# Editing a minibinder against dTDP-4-dehydrorhamnose 3,5-epimerase

The binder covers a surface of dTDP-4-dehydrorhamnose 3,5-epimerase built from strands and loops. Much of it is one stretch near the target's C-terminus, where nonpolar side chains lie among backbone groups open to hydrogen bonding. Beside this stretch is a patch of charged and aromatic residues.

Target sequence: MSDLITKIHDLQLTILKQIKDERGAVYHYFKSTNITYKGFGEAYYSKINPNVIKGWKLHYRIHQHFCVPFGAVKIVIFDDRDDSPSKGQVDEIILNDTTNYHLLSMPPGLWYSFKCISDDFALLANIIDQEHDVLESINLPLINNNIPYEWK

Starting binder, a helical protein of 69 residues: GHSSRYTVDEVLAWVDLQDFYGNDEMIEAVARAIETGDPTEFLRKLAEFYADEGKPEEARIAREMLAQQ

Modelled complex:
């Protein structure tokens, strides 16, 4: 077992391969044989400038897979799901292209927010199991919300 | 934190730009808000956008932000 431990039920971190040599590297990030694979709908990158924060967002239906192939992103996840064994828990996760090159797999129903913490911009890849749909998500502002986390 | 007005950066932190895919009017409104540093026009359009998409809570939040401008 190579997966890392999280507090939130069904939130998974998977160690990913980087194959490096003098010419560069191959960064693996997503395969249809991954245990967290639920089908493919869409893939995109978010480019995040240093210190920029995005959030909060919750998806009702889509499964998301986050990976950071350049830079570093801190991702905060809050579980407010009814009947969750981890309701009330907060995970703080760093993804990057060095020591934390991992796939973060998020089921529906979790609140999340993220911040670029590298000196240069970060790229955050997201692979989702359905095409983006405005109707299946909720957004809350970074302030004046009931989420038990505040960005410093 | 203690300011009653929302900055463009604070508004755009909340908004998921992916929601505007294929919506040139909203994409252009984002660009104008960034260029001018004034989120007022964007917030007005955003409240209408969320209402039209059937997201009344986000529409209400956008209207509250707009009222503070």
């Amino acid at each position: 077992m190579s997966d890392l431990i999280t507090k939130i039920h069904d939130l998974q971190l998977t160690i990913l391969k980087q194959i490096k040599d003098e010419r560069g590297a191959v960064y693996h990030y997503f395969k249809s044989t991954n245990i967290t694979y639920k089908g493919f709908g869409e893939a995109y990158y978010s480019k995040i400038n240093p210190n920029v924060i995005k959030g909060w967002k919750l998806h009702y239906r889509i499964h998301q897979h986050f990976c950071v192939p350049f830079g570093a992103v801190k991702i905060v996840i809050f579980d407010d799901r009814d009947d969750s064994p981890s309701k009330g828990q907060v995970d703080e996760i760093i993804l990057n292209d060095t020591t934390n090159y991992h796939l973060l797999s998020m089921p529906p129903g979790l609140w999340y927010s993220f911040k670029c913490i590298s000196d240069d911009f970060a790229l955050l890849a997201n692979i989702i199991d359905q095409e983006h749909d405005v109707l299946e998500s909720i957004n809350l502002p970074l302030i004046n919300n009931n989420i038990p986390y505040e960005w410093k | 934190g203690h300011s009653s007005r929302y900055t463009v950066d604070e508004v755009l932190a909340w908004v998921d730009l992916q929601d505007f895919y294929g919506n040139d009017e909203m994409i252009e409104a984002v660009a104008r808000a960034i260029e001018t540093g004034d989120p007022t026009e964007f917030l007005r359009k955003l409240a209408e956008f969320y209402a039209d998409e059937g997201k009344p809570e986000e529409a209400r939040i956008a209207r509250e932000m707009l009222a503070q401008q």

All structures and effects on binding here are computed, not measured. Each mutant is made from the template, meaning the best design so far, and is compared with it. Edited positions always belong to the binder.

## D to Q at position 19, E to I at position 58

After these edits, the binder is predicted to hold the target far more loosely than the template does. In the template, loop residue D19 forms a salt bridge with target K57, hydrogen bonds to H132 and lies against V134. Binder E58, in helix 4, rests on target I138 and bonds to the N139 backbone. The mutant has no reliable placement. Glutamine cannot form the salt bridge, nor isoleucine a side-chain hydrogen bond, so either loss may matter.

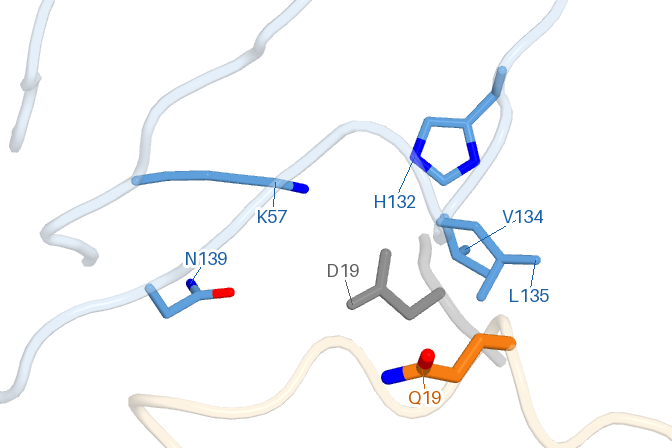
D to Q at position 19, old side chain gray and new orange, with target K57, H132 and V134 in blue. These views use one predicted model apiece and draw its polar contacts as dashes; the text counts only contacts that most of the models share.

## Q to M at position 18, G to P at position 54

Judged against the template, this pair confers greatly diminished predicted binding. Both positions are in loops: Q18 hydrogen bonds to target E42 and lies against Y44 and H132, while binder G54 only grazes target L135. The mutant's position on the target is uncertain. Methionine lacks glutamine's amide and proline restricts the backbone, and either could be responsible.

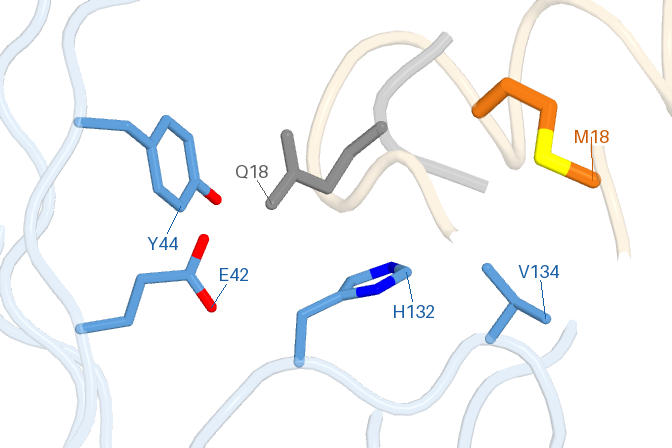
Q to M at position 18, with target E42, Y44 and H132.

## A to F at position 13, K to F at position 55

This mutant is modelled as a much worse binder than the template. A13, in helix 1, sits against target L142 and bonds backbone to backbone with G55. The binder's loop residue K55 bonds to the backbones of target V134 and S137. No trustworthy complex emerges. Phenylalanine may crowd the close approach at 13, and it cannot replace lysine's hydrogen-bonding tip at 55.

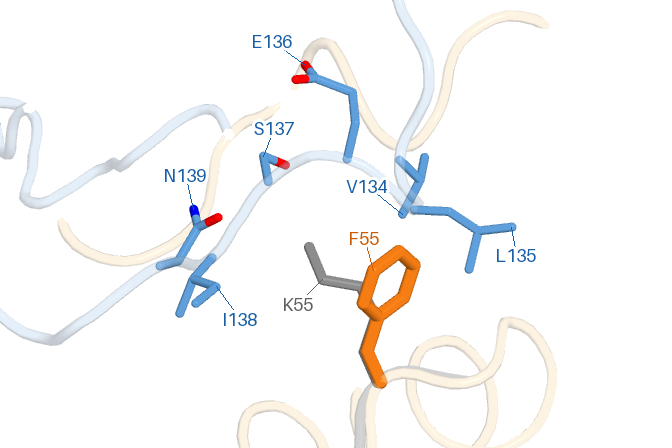
K to F at position 55, laid onto the template's pose, with target V134 through N139.

## Q to E at position 18, E to L at position 58

With these edits, the expected grip on the target is looser than the template's. The bound arrangement is unresolved, leaving only the old contacts as a guide. Position 18 now brings a negative charge to where glutamine bonds with acidic target E42, and leucine at 58 cannot keep the bond to the target N139 backbone.

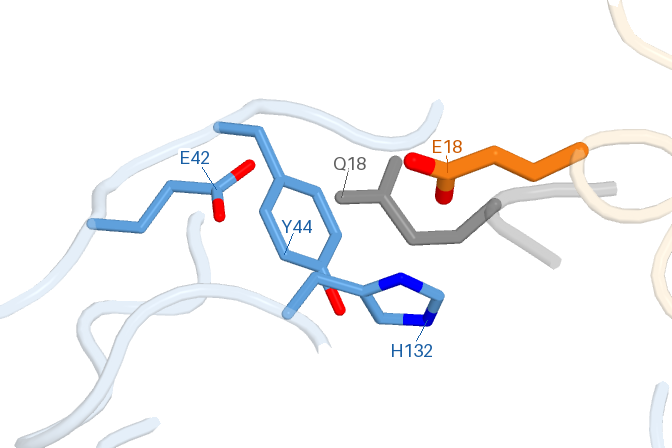
Q to E at position 18, with target E42, Y44 and H132.

## V to T at position 15, Y to F at position 50

Relative to the template, these edits leave predicted binding about unchanged, and they are not kept. Loop residue V15 bonds through its backbone to target K54, whereas T15 has no consistent contact. In helix 3, F50 brushes target N139, where Y50 has no regular partner. Binder L12 loses its bond to target K54 and binder W14 its bond to the N139 backbone, while binder E58 settles against N139. These shifts may be minor or may offset one another.

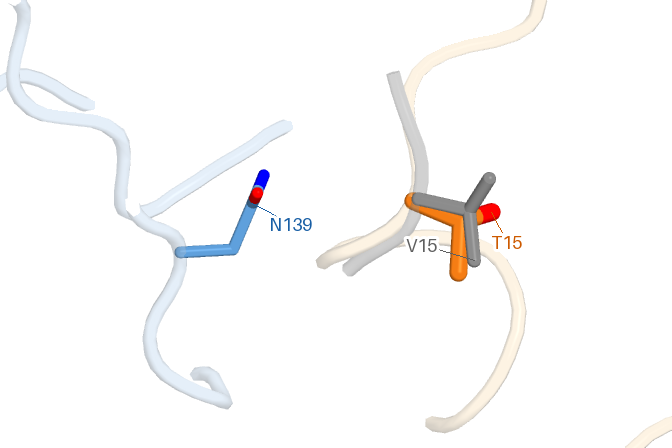
V to T at position 15, with target N139.

## D to E at position 16, Q to Y at position 18

Toward the target, this mutant is a worse predicted binder than the template. Loop residue D16 forms a salt bridge with target K57, and glutamate keeps the charge but moves it outward. Tyrosine at 18 brings a bulky ring toward target Y44 and H132. Either might spoil the fit, though the mutant cannot be placed well enough to tell.

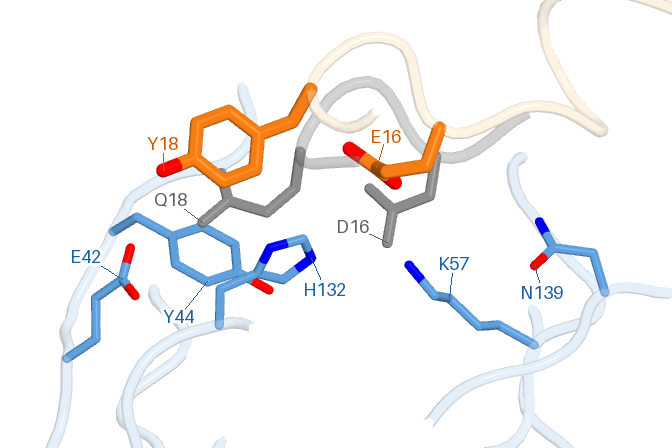
Q to Y at position 18 and D to E at position 16, with target E42, Y44, K57 and H132.

## V to I at position 15, Q to R at position 18

After these edits, the binder is predicted to hold on more tightly than the template, and both are carried forward. I15 retains the backbone bond to target K54. R18 gives up glutamine's bond to target E42 but hydrogen bonds to Y44 and H132 while lying against both rings. Arginine's reach and flat, bond-donating tip plausibly suit these rings despite the nearby positive charge of target K57, although neither edit is tested alone.

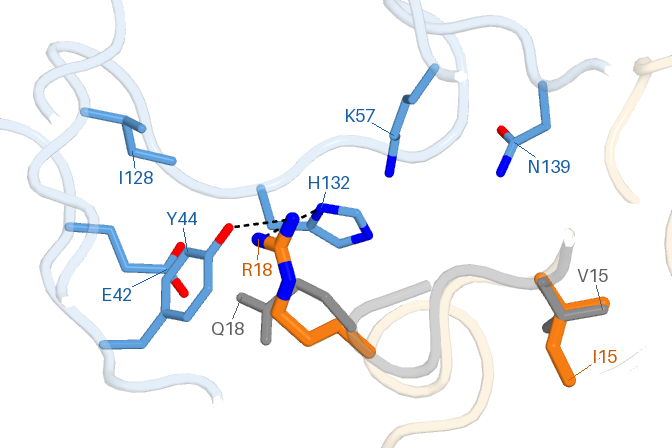
Q to R at position 18 and V to I at position 15, with target Y44, K57, H132 and N139.

## A to V at position 13, K to H at position 55

Compared with the template, the pair diminishes computed binding. V13 keeps alanine's contacts and adds target I53. H55 still bonds to the target V134 backbone but misses S137, perhaps because it is shorter than lysine. Binder D19 gains a salt bridge with target K57. However, binder Y6 loses target I143 and N144, and binder W14 loses its backbone bond to N139, suggesting a wider shift.

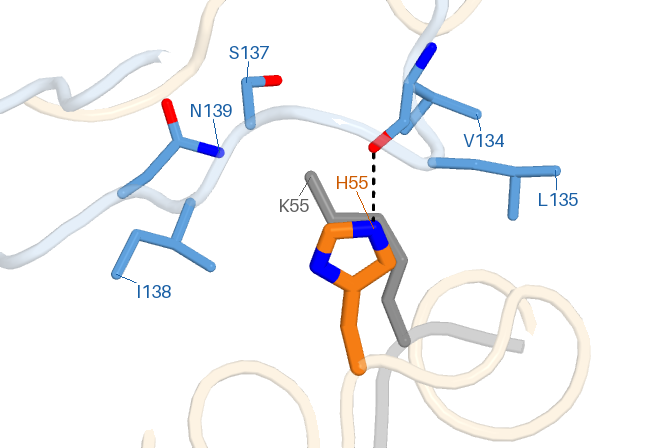
K to H at position 55, with target V134 and S137.

## L to W at position 12, I to D at position 15

The mutant is expected to be a far poorer binder than the template. L12, in helix 1, and I15 both bond to target K54 through their backbones. Those bonds need no particular side chain, and the mutant has no dependable placement, so the contacts do not explain the drop.

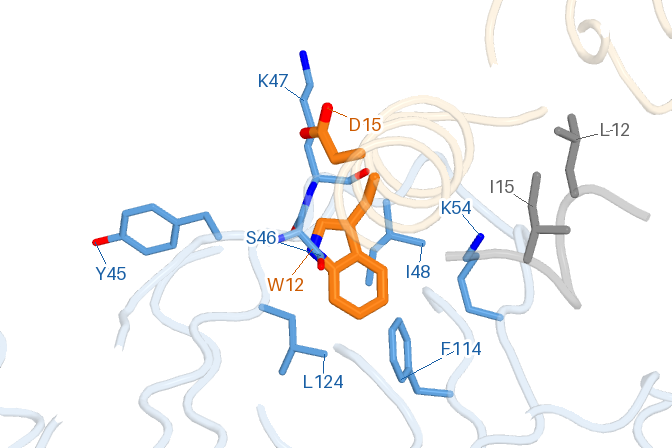
I to D at position 15 and L to W at position 12, laid onto the template's pose, with target residues including Y45, K47 and K54.

## E to A at position 53

After this edit, the modelled hold on the target is tighter than the template's, and A53 is kept. E53, in helix 3, presses against target V134, while alanine only skims V134 and L135. Binder F49 now rests on V134, though binder Y6 loses its bond to target N144. The gain belongs to this single edit, possibly because it removes a charge from a nonpolar patch and leaves room for F49.

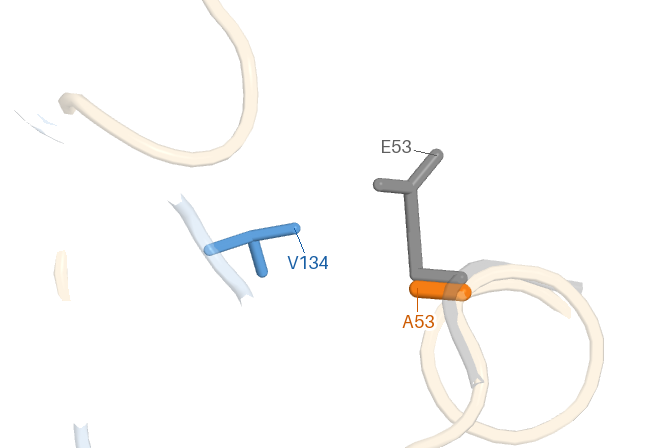
E to A at position 53, with target V134.

## L to I at position 12, D to G at position 19

Judged against the template, these edits sharply reduce predicted binding. D19 bonds to target H132 and lies against V134, and glycine has no side chain for either job. Isoleucine, less suited to helices than leucine, might also disturb the backbone bond from position 12 to target K54. Without a credible bound structure, both remain conjecture.

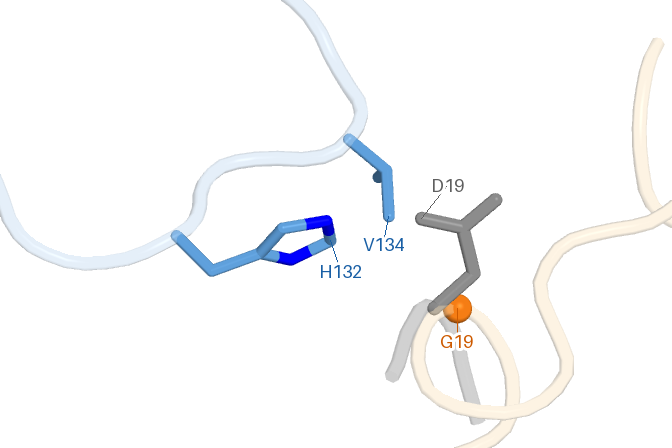
D to G at position 19, with target H132 and V134.

## R to K at position 18, E to D at position 58

This mutant is computed to be a much weaker binder than the template. K18 stays against target Y44 and H132 and gains a salt bridge with E42, but loses the bond to Y44. D58 hardly reaches target I138 and N139 and loses the bond to the N139 backbone. Binder Y6 regains its bond to target N144, and binder E57 meets target I138. Both edits preserve charge, so length and shape probably matter.

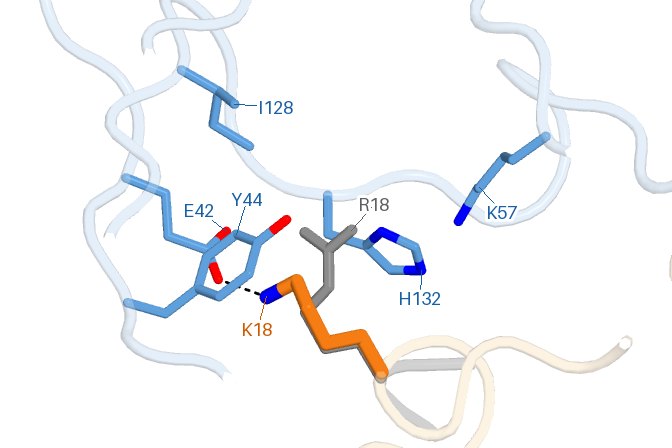
R to K at position 18, with target E42, Y44, K57 and H132.

## S to R at position 4, W to F at position 14

With these edits, the binder is expected to grip more tightly than the template, and the mutant takes its place. Loop residue S4 has no lasting contact, whereas R4 lies against target I143. F14, in helix 1, keeps tryptophan's backbone bond to target N139 and its seat on N139, L140 and P141. Binder Y6 gains contact with P141 and a bond to target N144. The smaller ring, the longer side chain at 4, or both may help the binder's N-terminal loop settle.

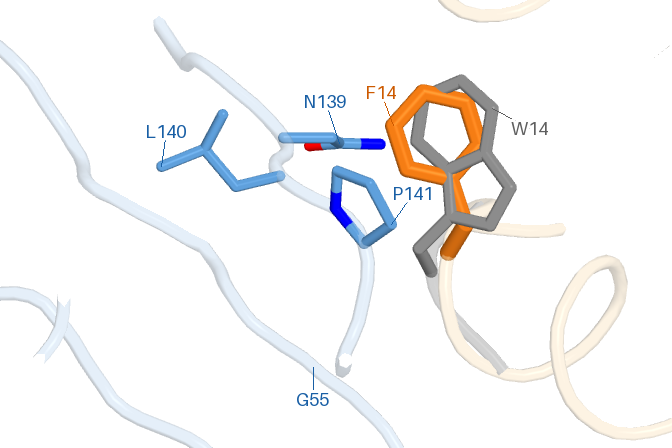
W to F at position 14, with target N139, L140 and P141.

## Y to T at position 6, K to V at position 55

Set against the template, the pair greatly weakens modelled binding. Loop residue Y6 covers target P141 and I143 and bonds to N144, while binder K55 bonds to the target backbone at V134 and S137. The mutant finds no clear position. Threonine probably lacks the ring's reach, and valine's side chain cannot donate hydrogen bonds.

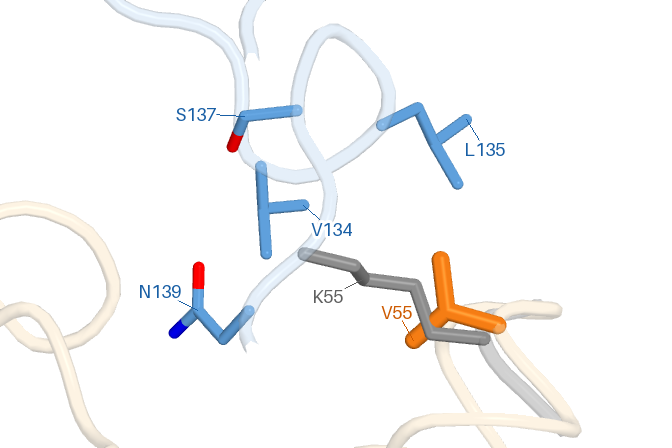
K to V at position 55, laid onto the template's pose, with target V134 and S137.

## F to Y at position 14, R to E at position 18

The result is a far worse predicted binder than the template. Y14 keeps phenylalanine's contacts. E18 still touches target H132, but loses arginine's bonds to Y44 and H132 and sits near negatively charged E42. Binder D16 gains contacts with target K57 and N139. Lost bonds and repulsion at 18 are the likelier cause, though the new hydroxyl at 14 could contribute.

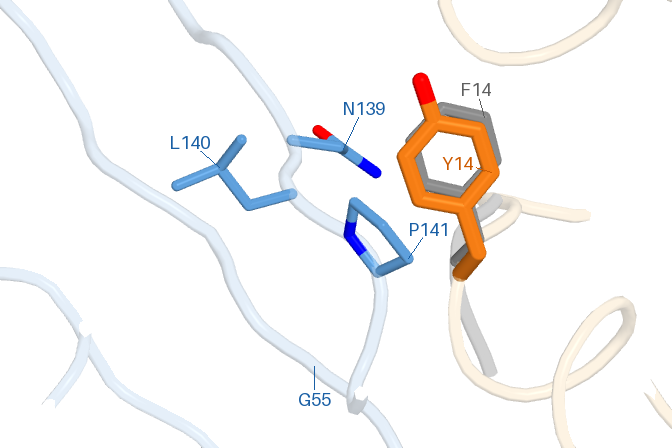
F to Y at position 14, with target N139, L140 and P141.

## F to W at position 14, I to N at position 15

After these edits, the computed hold is much looser than the template's. W14 matches phenylalanine's contacts, but N15 loses the backbone bond to target K54 and merely brushes N139. Binder Y6 comes off target P141. Earlier templates accommodate tryptophan, so suspicion falls on asparagine. All the variants at 15 so far fit a preference for side chains branched next to the backbone, as in V, T and I.

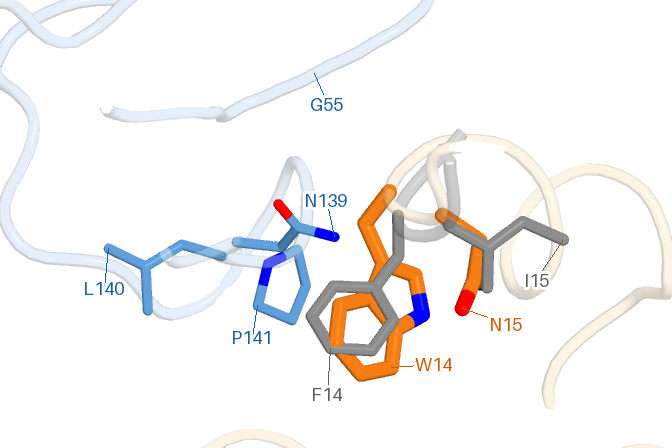
F to W at position 14 and I to N at position 15, with target G55, N139, L140 and P141.

## Y to E at position 6, I to F at position 15

Relative to the template, these edits confer far weaker predicted binding, with no reliable complex to inspect. Glutamate replaces the ring on nonpolar target P141 and I143 with a charge. Phenylalanine is bulkier than isoleucine and might disturb the loop whose backbone bonds to target K54.

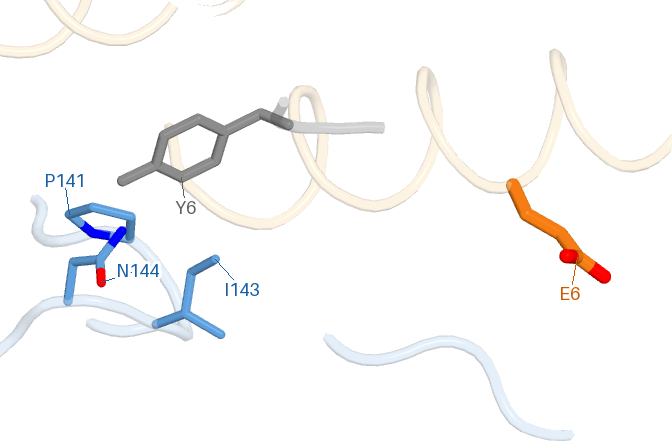
Y to E at position 6, laid onto the template's pose, with target P141, I143 and N144.

## H to V at position 2, Y to E at position 21

This mutant is modelled as a better binder than the template, and both loop edits are kept. H2 leans on target N144, whereas V2 bonds to it through the binder backbone. Neither residue at 21 has a consistent target contact. Binder Y6 leaves target P141, and binder L12 and I15 lose their bonds to target K54, so the contacts do not readily explain the gain.

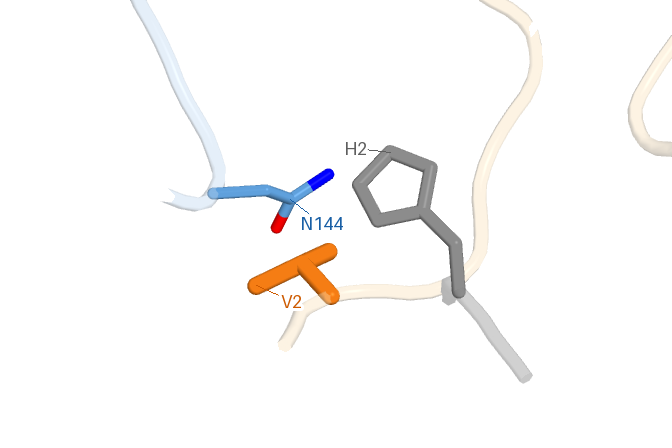
H to V at position 2, with the old binder laid onto the new pose beside target N144.

## The final design

The best design overall carries V2, R4, F14, I15, R18, E21 and A53. It is predicted to bind far better than the starting binder, and its interface is modelled with confidence.

Final sequence: GVSRRYTVDEVLAFIDLRDFEGNDEMIEAVARAIETGDPTEFLRKLAEFYADAGKPEEARIAREMLAQQ

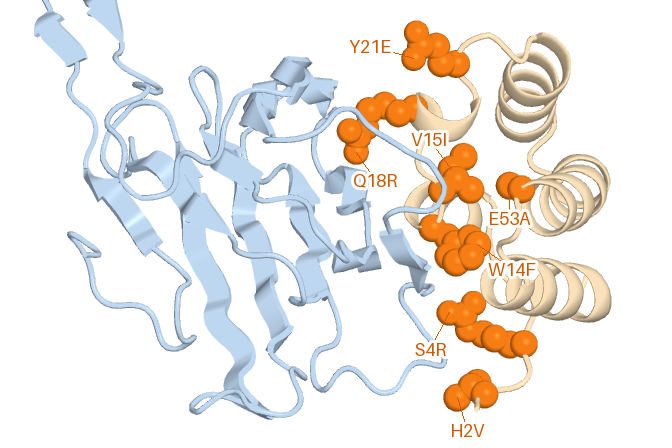
The whole final complex, with the target pale blue, the binder pale orange and side chains that differ from the start as orange spheres.

## What this target wants from a binder

The predictions favor nonpolar cover along the target's C-terminal stretch. Binder F14, I61 and M65 meet target P141, a small A13 meets L142, the Y6 ring meets I143, and F49 meets V134. Alanine is preferred to glutamate at 53. That is the only edit tested alone, so the other preferences are inferred from pairs.

Among polar residues, the predictions favor reach and hydrogen-bond geometry as well as charge. They support arginine at 18 against target Y44 and H132, and aspartates at 16 and 19 facing target K57 and H132. They also support long side chains, lysine at 55 and glutamate at 58, bonding to the target backbone. Position 15 appears to suit a compact, branched residue such as isoleucine.

The changes to avoid, on this computed evidence, are an acid at 18, loss of the ring at 6 or the aspartate at 19, added bulk at 13, D, N or F at 15, and shorter or nonpolar side chains at 55 and 58.